# Recognizing a response regulator with an antibody Fv

An arginine near the start of a helix offers a binder several things at once: a positive charge, hydrogen-bond donors and a long hydrocarbon stem to lie against. One such arginine, a helical turn from a glutamate, marks this site on a response regulator transcription factor from the Terrabacteria group. The sequence may represent just one domain of the protein.

Target: MAGCRLSPREREVLGLVAEGRTNAEVAALLGISSETVKTHVSRILAKLGVQSRHQAAAWWQRKGPREPDGKEPTAGG

Starting Fv: VH: QVQLVQSGAELKKPGSSVKVSCKASGYTSTAYSFNWVKQAPGQGLEWIGRILYYSGTTHYNQDFKDKATLTVDKSTNTAYMELSSLRSEDTAVYYCARTRPKGKTDWGQGTLVTVSS VL: DIQMTQSPSTLSASVGDRVTITCKASENILKELSWYQQKPGKAPKLLIYGASNLYTGVPSRFSGSGSGTDFTLTISSLQPDDFATYYCGQSFDYPWTFGQGTKVEVK

Folding the sequences together gives this model.
């Protein structure tokens, strides 16, 4: 459904993508496959209604940094 | 190969806190997370949360967000988990686990925390 | 949360038997499924990562298969060292979740 909230993993992936990391770098950091990262990116694009990871990164810079789990972030990521 | 060595067993009173350590060795990359897992007596495995080593960024299981606090000390390659306001249901073995690329994980030996009056 | 359902809960077997354990995820987790072995008083030990990849030092009698929602761990010829409890676990999304375990015991 367009406009759905990002899952916790999707927010984490998008945050790393917005830092300029490649799918391979994200996969290594999170301990998952590059194919799984690609799947998360595709779901992020669909949920945000954007066409590219560049547009998704721009969305993140505007709305994304707030922690969804209720704890204040210990460091930027 | 990779070793995670956890601090020793703890016997605690209700209402107190405990800080469990997990020291990693044998892996030089910073591209990993420390994860913490609870196993209550006779029960399965329950994920508490993770902390990214390089940034200190955390994500908690909602069930543990008011119980556990995760930190890292990069100078000693050691992760910590502090459990607060201990109660009898916090009695468990607590494991640290470190993710590596491709979904590999390494596990510490576990730390028994016993909470009793 | 992604629920992981293992079966069977308990399995009685003899040395030399072929053992099959299944794990079902409540939603598609691609291949982000691991299998662990745990003996009493010991930490979980990684056997299989990415659904089918054998972890370093794990005997080749262990194998994993599946993707999506249905996964299988197979022990081709059970050895005395293999009597233990086995868990599947997913790392596709937070929180990590585990199956309830399968105890493999002496028949």
């Amino acid at each position: 459904m367009a406009g759905c909230r990002l899952s916790p993993r999707e927010r984490e992936v998008l945050g790393l993508v917005a830092e300029g990391r490649t799918n391979a770098e994200v996969a290594a950091l999170l301990g998952i496959s590059s194919e799984t990262v690609k799947t998360h990116v595709s779901r992020i694009l669909a949920k945000l209604g954007v066409q590219s990871r560049h547009q998704a990164a721009a969305w993140w810079q505007r709305k994304g940094p707030r922690e969804p789990d209720g704890k204040e972030p210990t460091a930027g990521g | 190969q990779v070793q995670l060595v956890q601090s020793g067993a703890e016997l605690k009173k209700p209402g107190s806190s405990v800080k469990v350590s997990c020291k990693a060795s044998g892996y030089t990359s910073t591209a990993y997370s420390f994860n913490w897992v609870k196993q209550a007596p006779g029960q399965g495995l329950e994920w508490i949360g993770r902390i990214l080593y390089y940034s200190g960024t955390t994500h908690y299981n909602q069930d543990f967000k008011d119980k556990a606090t995760l930190t890292v000390d990069k100078s000693t390659n050691t992760a910590y988990m502090e459990l607060s306001s201990l109660r009898s249901e916090d009695t468990a073995v607590y494991y640290c686990a470190r993710t590596r690329p491709k979904g590999k994980t390494d596990w510490g030996q576990g730390t028994l925390v016993t909470v009793s009056s | 949360d992604i629920q992981m359902t293992q079966s069977p809960s308990t399995l009685s077997a003899s040395v030399g038997d072929r053992v099959t354990i299944t794990c079902k995820a409540s939603e598609n987790i691609l291949k982000e499924l691991s299998w662990y072995q745990q003996k009493p008083g010991k930490a979980p030990k990684l056997l299989i990562y990415g659904a089918s990849n054998l972890y370093t030092g794990v005997p080749s009698r262990f194998s994993g298969s599946g993707s999506g929602t249905d996964f299988t761990l197979t022990i081709s010829s059970l050895q005395p060292d293999d009597f233990a409890t086995y868990y599947c676990g997913q790392s596709f999304d937070y929180p990590w979740t585990f199956g309830q375990g399968t105890k493999v015991e002496v028949k």

All structures and outcomes here come from a computational model, so they are plausible predictions that no experiment has checked. Binder residues carry HC (heavy chain) or LC (light chain), and unprefixed residues belong to the target. Numbering is sequential along each chain. Each variant is built on, and compared with, the best design so far, called the incumbent.

At the outset, LC CDR3 lies against Pro8, Arg9 and Glu12, while LC CDR1 meets Ser33 and Thr36. The heavy chain reaches Glu12 and the stretch from Ala28 to Gly31.

## 1. HC L52T + LC Y94R

With HC L52T + LC Y94R, the modelled interaction gets weaker. LC Tyr94 packs against Pro8, Arg9 and Glu12 and hydrogen-bonds to the latter two. Arginine forms salt bridges to Glu12 and Asp69, but brings positive charge close to Arg9, which may offset them. The smaller HC Thr52 only grazes Leu29, and either mutation could be responsible.

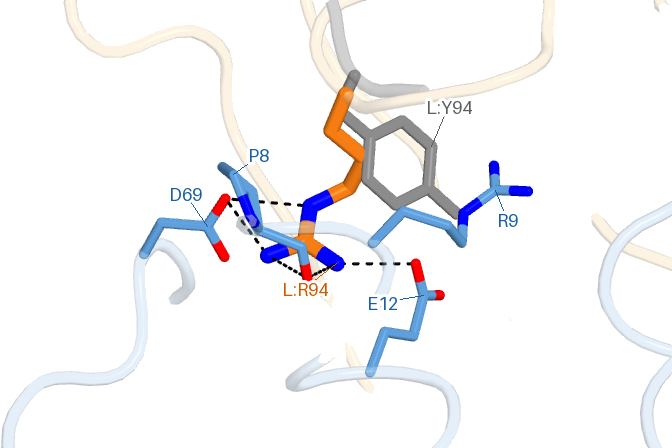
LC Y94R beside Pro8, Arg9, Glu12 and Asp69, with the old side chain gray, the new one orange and target residues blue. In every panel, a dashed line is a polar contact in that particular model; the description keeps to bonds found in a majority of the models.

## 2. HC R50K + LC S91G

HC R50K + LC S91G brings a predicted gain and becomes the incumbent. In CDR2, HC Lys50 preserves the salt bridge to Glu12, despite lying near Arg9, and HC His59 gains a hydrogen bond to the same glutamate. LC Gly91 retains the bond to Arg9, which needs only its backbone. Lysine's smaller head may ease crowding around Glu12, although neither mutation is isolated.

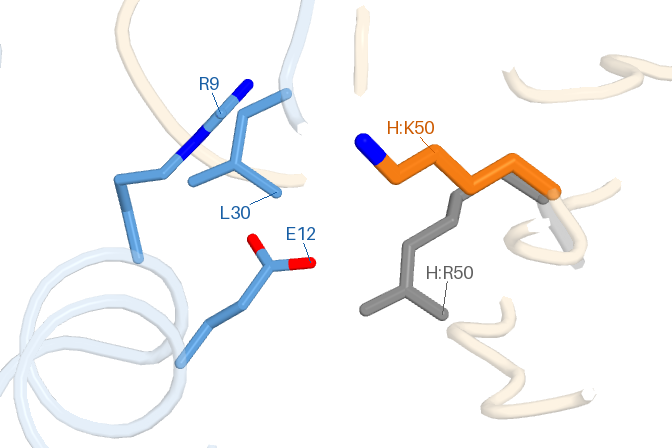
HC R50K with the target's Arg9, Glu12 and Leu30.

## 3. LC L30H

Predicted binding is much weaker with LC L30H. The CDR1 leucine rests on Thr36 and Thr39, whereas histidine touches only Thr39. Farther away, LC Asp93 stops packing against Arg9. A rigid, polar ring may fit poorly against this helix and disturb neighbouring loops.

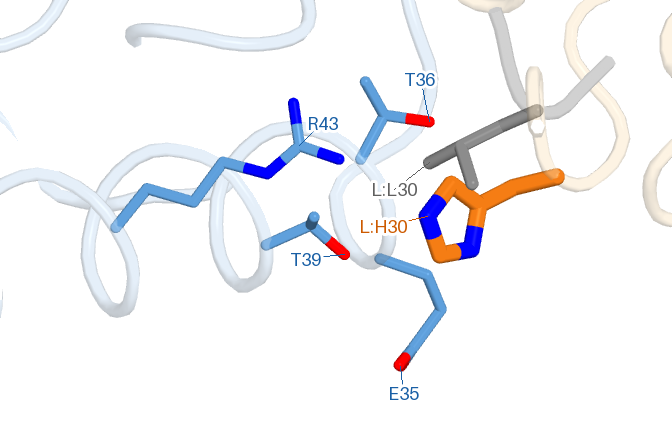
LC L30H near Glu35, Thr36, Thr39 and Arg43.

## 4. HC K50R + LC Y94L

The pair HC K50R + LC Y94L scores below the incumbent. Arginine maintains the salt bridge, but leucine gives up the tyrosine's contacts with Pro8 and Glu12 and packs only against Arg9. HC His59 also loses its bond to Glu12. Poorer coordination of that glutamate may matter in this setting, though the blame cannot be divided between the mutations.

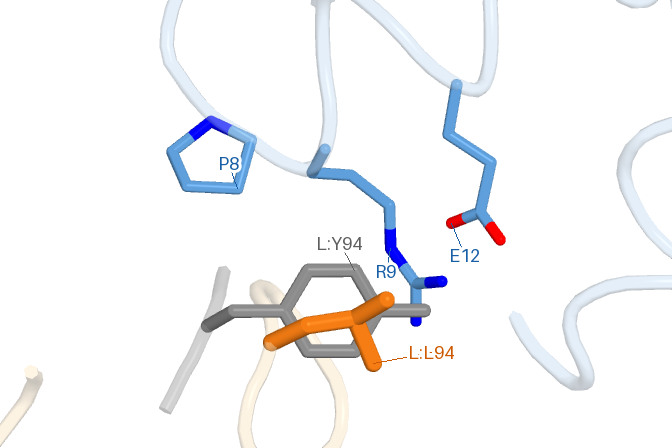
LC Y94L with Pro8, Arg9 and Glu12.

## 5. HC T57P + HC P101S

HC T57P + HC P101S produces a predicted loss. HC position 57 has no lasting target contact before or after, and serine at HC 101 packs against Ala28 as proline did. LC Asp93 loses its packing on Arg9. The local contacts explain little, but adding one proline and removing another could alter the shapes of CDR2 and CDR3.

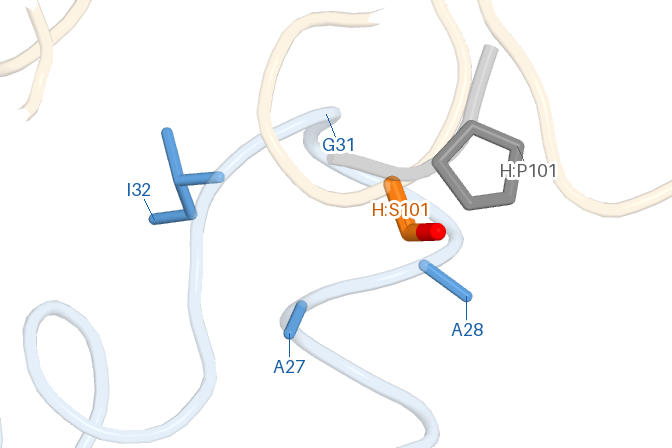
HC P101S beside Ala27, Ala28, Gly31 and Ile32.

## 6. LC Y94V

LC Y94V makes the modelled interaction far weaker. Valine reaches only Pro8, forfeiting the tyrosine's packing against Arg9 and Glu12 and its hydrogen bond to Glu12. HC Leu52 also comes away from Leu30. A short side chain that branches next to the backbone probably fills this space badly.

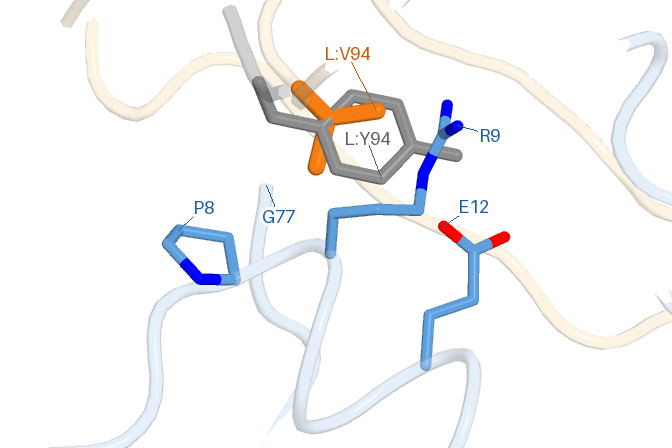
LC Y94V with Pro8, Arg9, Glu12 and Gly77.

## 7. HC T58D

Predicted binding is essentially unchanged by HC T58D, and the incumbent stays. Aspartate drops the threonine's hydrogen bond to the Gly70 backbone, and HC Tyr60 no longer lies against Lys71. These contacts with the target's presumably flexible tail appear to contribute little.

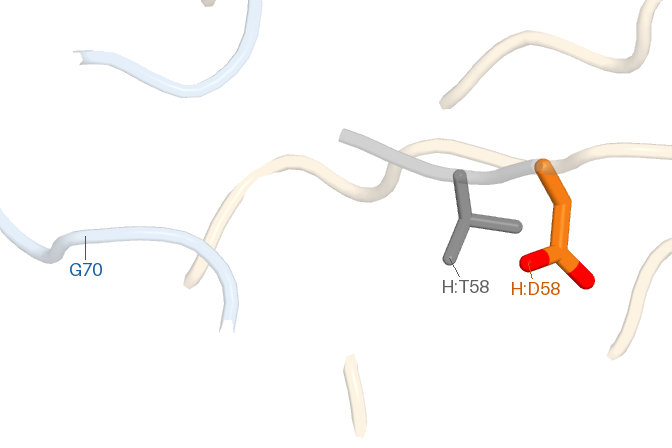
HC T58D next to Gly70.

## 8. HC L52Y + LC G91T

A large predicted loss follows HC L52Y + LC G91T. HC Tyr52 keeps the leucine's contact with Leu30 and adds packing and a hydrogen bond to Glu12, but the salt bridge from HC Lys50 disappears. The tyrosine may displace a more valuable partner. LC Thr91 still bonds to Arg9 through its backbone, though its added bulk could also contribute.

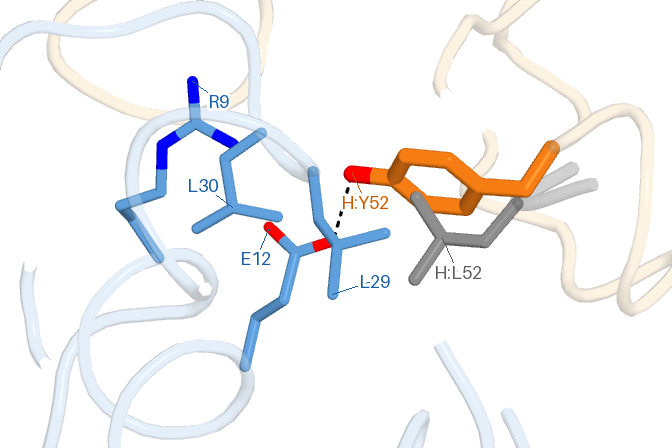
HC L52Y among Arg9, Glu12, Leu29 and Leu30.

## 9. LC E32D

LC E32D scores far below the incumbent. The CDR1 glutamate packs against Ile32 and Thr36 and hydrogen-bonds to the Ser33 backbone and both the Ser33 and Thr36 hydroxyls. With aspartate, the model finds no reliable binding arrangement. The charge is the same, so losing one methylene probably leaves the carboxylate unable to span these partners.

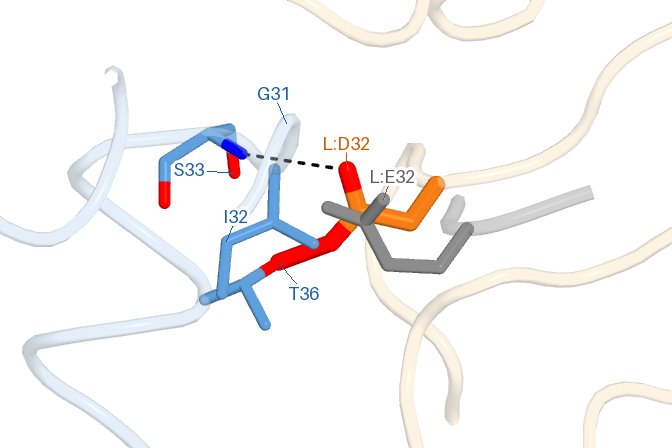
LC E32D with Gly31, Ile32, Ser33 and Thr36.

## 10. LC W96L

With LC W96L, predicted binding is stronger, and the mutation is carried forward. Neither side chain at this CDR3 position makes persistent contact with the target, yet HC Tyr54 gains packing against Leu16. The effect is presumably indirect: removing a bulky ring near the junction of the two chains may let their loops settle differently.

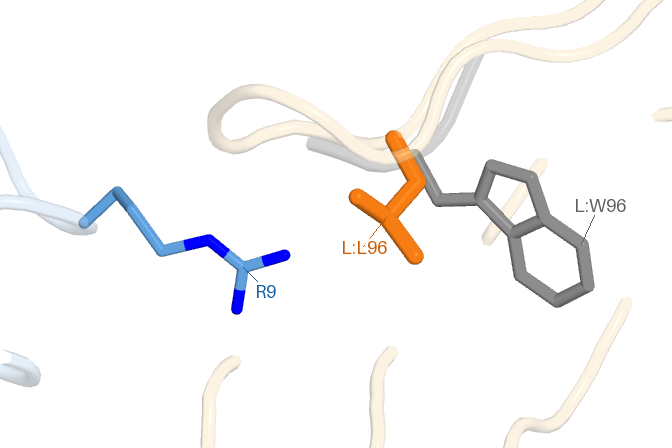
LC W96L and the target's Arg9.

## 11. HC K50R + LC G91S

HC K50R + LC G91S scores level with the incumbent and is not retained. The Glu12 salt bridge and the backbone bond to Arg9 both survive. HC Ala31, HC Tyr54 and HC His59 lose contacts with Leu29, Leu16 and Glu12, respectively, at no clear cost. This reverses variant 2 without reversing its gain, suggesting that the pair matters less once LC Leu96 is present.

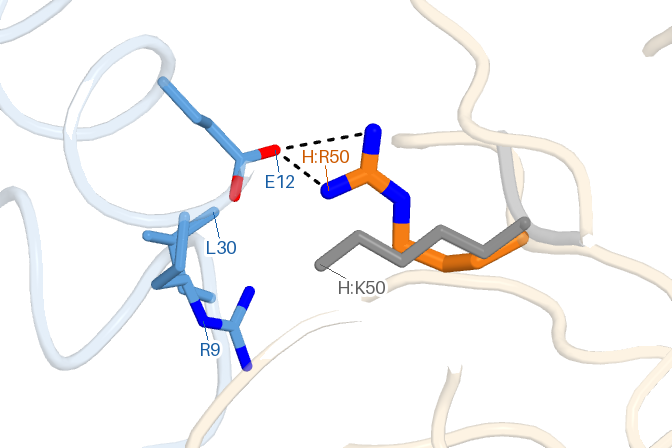
HC K50R with Arg9, Glu12 and Leu30.

## 12. LC E32K + LC Y94K

The predicted loss from LC E32K + LC Y94K is large. No dependable pose emerges, so new contacts cannot be assigned. Lysine at LC 32 cannot accept the hydrogen bonds that Ser33 and Thr36 offer glutamate, while lysine at LC 94 would replace the tyrosine's bonds with a positive charge beside Arg9. Either could be damaging.

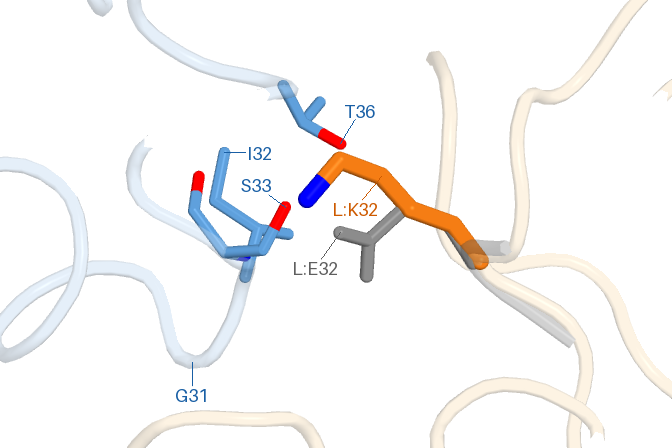
LC E32K near Gly31, Ile32, Ser33 and Thr36, with the variant superimposed on the earlier design's pose.

## 13. LC G91S + LC Y94L

The modelled interaction gets stronger with LC G91S + LC Y94L, which becomes the incumbent. Serine keeps the backbone bond to Arg9, while leucine merely brushes Pro8, Arg9 and Glu12, surrendering the tyrosine's hydrogen bonds. HC Tyr54 gains packing against Arg21, but HC Ala31 leaves Leu29 and HC His59 loses its bond to Glu12.

These contacts do not readily explain the gain. Variant 4 also contains LC Leu94, but with different residues at HC 50, LC 91 and LC 96, so its value probably depends on its neighbours.

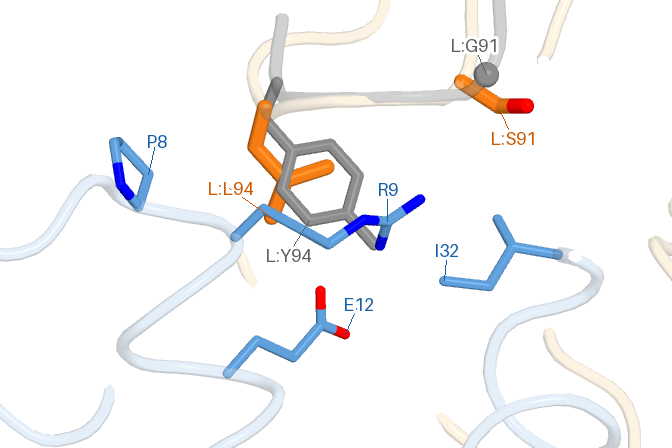
LC Y94L and LC G91S with Pro8, Arg9, Glu12 and Ile32.

## 14. LC E32S

LC E32S leaves predicted binding far weaker. Serine holds a hydrogen bond to Thr36 but loses the bonds to Ser33 and the packing against Ile32 and Thr36. Together with the aspartate and lysine results, this suggests that the position needs both glutamate's length and its carboxylate.

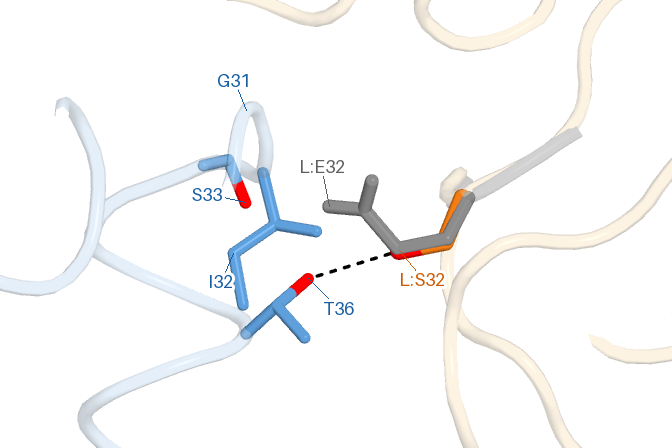
LC E32S beside Gly31, Ile32, Ser33 and Thr36.

## 15. LC D93S + LC L94Y

LC D93S + LC L94Y scores below the incumbent. Tyrosine recovers its packing and its hydrogen bonds to Arg9 and Glu12, and several heavy-chain contacts return. However, LC Asp93 had bonded to Ser7 and the Arg9 backbone while packing against Arg9, and serine hardly reaches that residue. A carboxylate suits the exposed amides at the start of a helix, so its removal is a plausible cause, although the tyrosine may share responsibility.

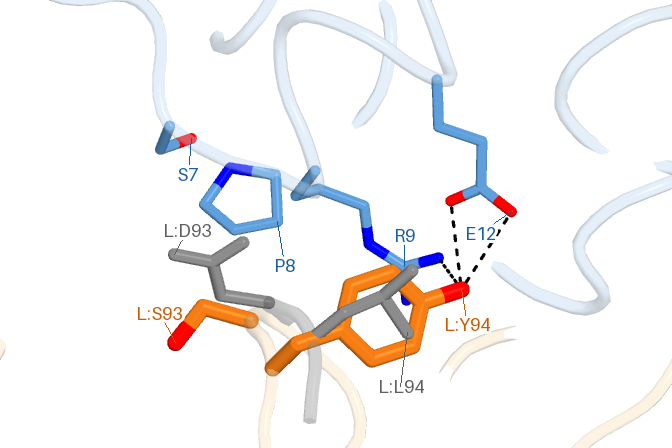
LC L94Y and LC D93S with Ser7, Pro8, Arg9 and Glu12.

## 16. LC L30G

LC L30G makes no appreciable difference to the modelled interaction, so leucine remains. Glycine abandons the packing against Thr36 and Thr39, which evidently adds little. The histidine of variant 3 therefore probably does harm by intruding, rather than by removing a useful contact.

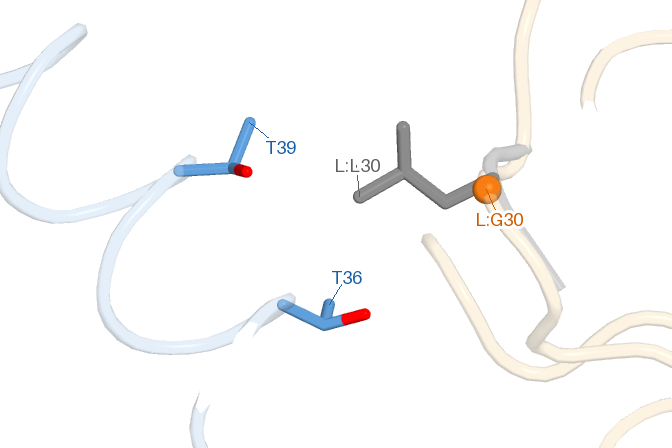
LC L30G with Thr36 and Thr39.

## What the target asks of a binder

The best design is variant 13, which carries HC R50K + LC Y94L + LC W96L, with LC Ser91 restored. It scores far above the starting Fv, and its interface is predicted with confidence.

Final Fv: VH: QVQLVQSGAELKKPGSSVKVSCKASGYTSTAYSFNWVKQAPGQGLEWIGKILYYSGTTHYNQDFKDKATLTVDKSTNTAYMELSSLRSEDTAVYYCARTRPKGKTDWGQGTLVTVSS VL: DIQMTQSPSTLSASVGDRVTITCKASENILKELSWYQQKPGKAPKLLIYGASNLYTGVPSRFSGSGSGTDFTLTISSLQPDDFATYYCGQSFDLPLTFGQGTKVEVK

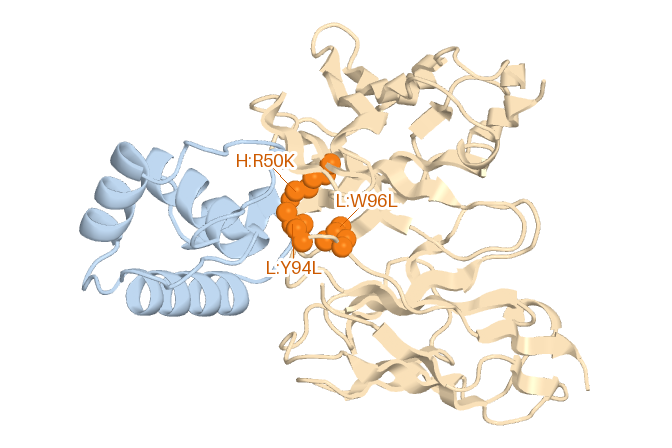
The final complex, with the target pale blue, the binder pale orange and side chains that differ from the start shown as orange spheres.

The predictions favor a carboxylate at each of two helix starts. Glutamate at LC 32, meeting Ser33 and Thr36, is the clearest requirement. Aspartate at LC 93, meeting Ser7 and Arg9, has less direct support. Between them, the backbones of LC 91 and LC Phe92 bond to Arg9, with serine or glycine tolerated at LC 91. LC Phe92 also bonds to His40 and packs against Thr36, His40 and Arg43.

On the heavy chain, the model favors lysine or arginine at HC 50 to pair with Glu12. HC Tyr54 covers Leu16, Arg21 and Leu29 and bonds to Glu19, while HC Gly103 makes a backbone bond to Gly31. Like LC Phe92, these two are untested by mutation.

Leucine is preferred to tryptophan at LC 96, and in that setting leucine also serves at LC 94, alongside LC Ser91. The predictions argue against shortening LC Glu32 or reversing its charge, and against histidine at LC 30 or valine at LC 94. With less certainty, they disfavor a positive residue at LC 94 and bulk that crowds the Glu12 salt bridge. Contacts from LC 30 and HC 58 appear dispensable.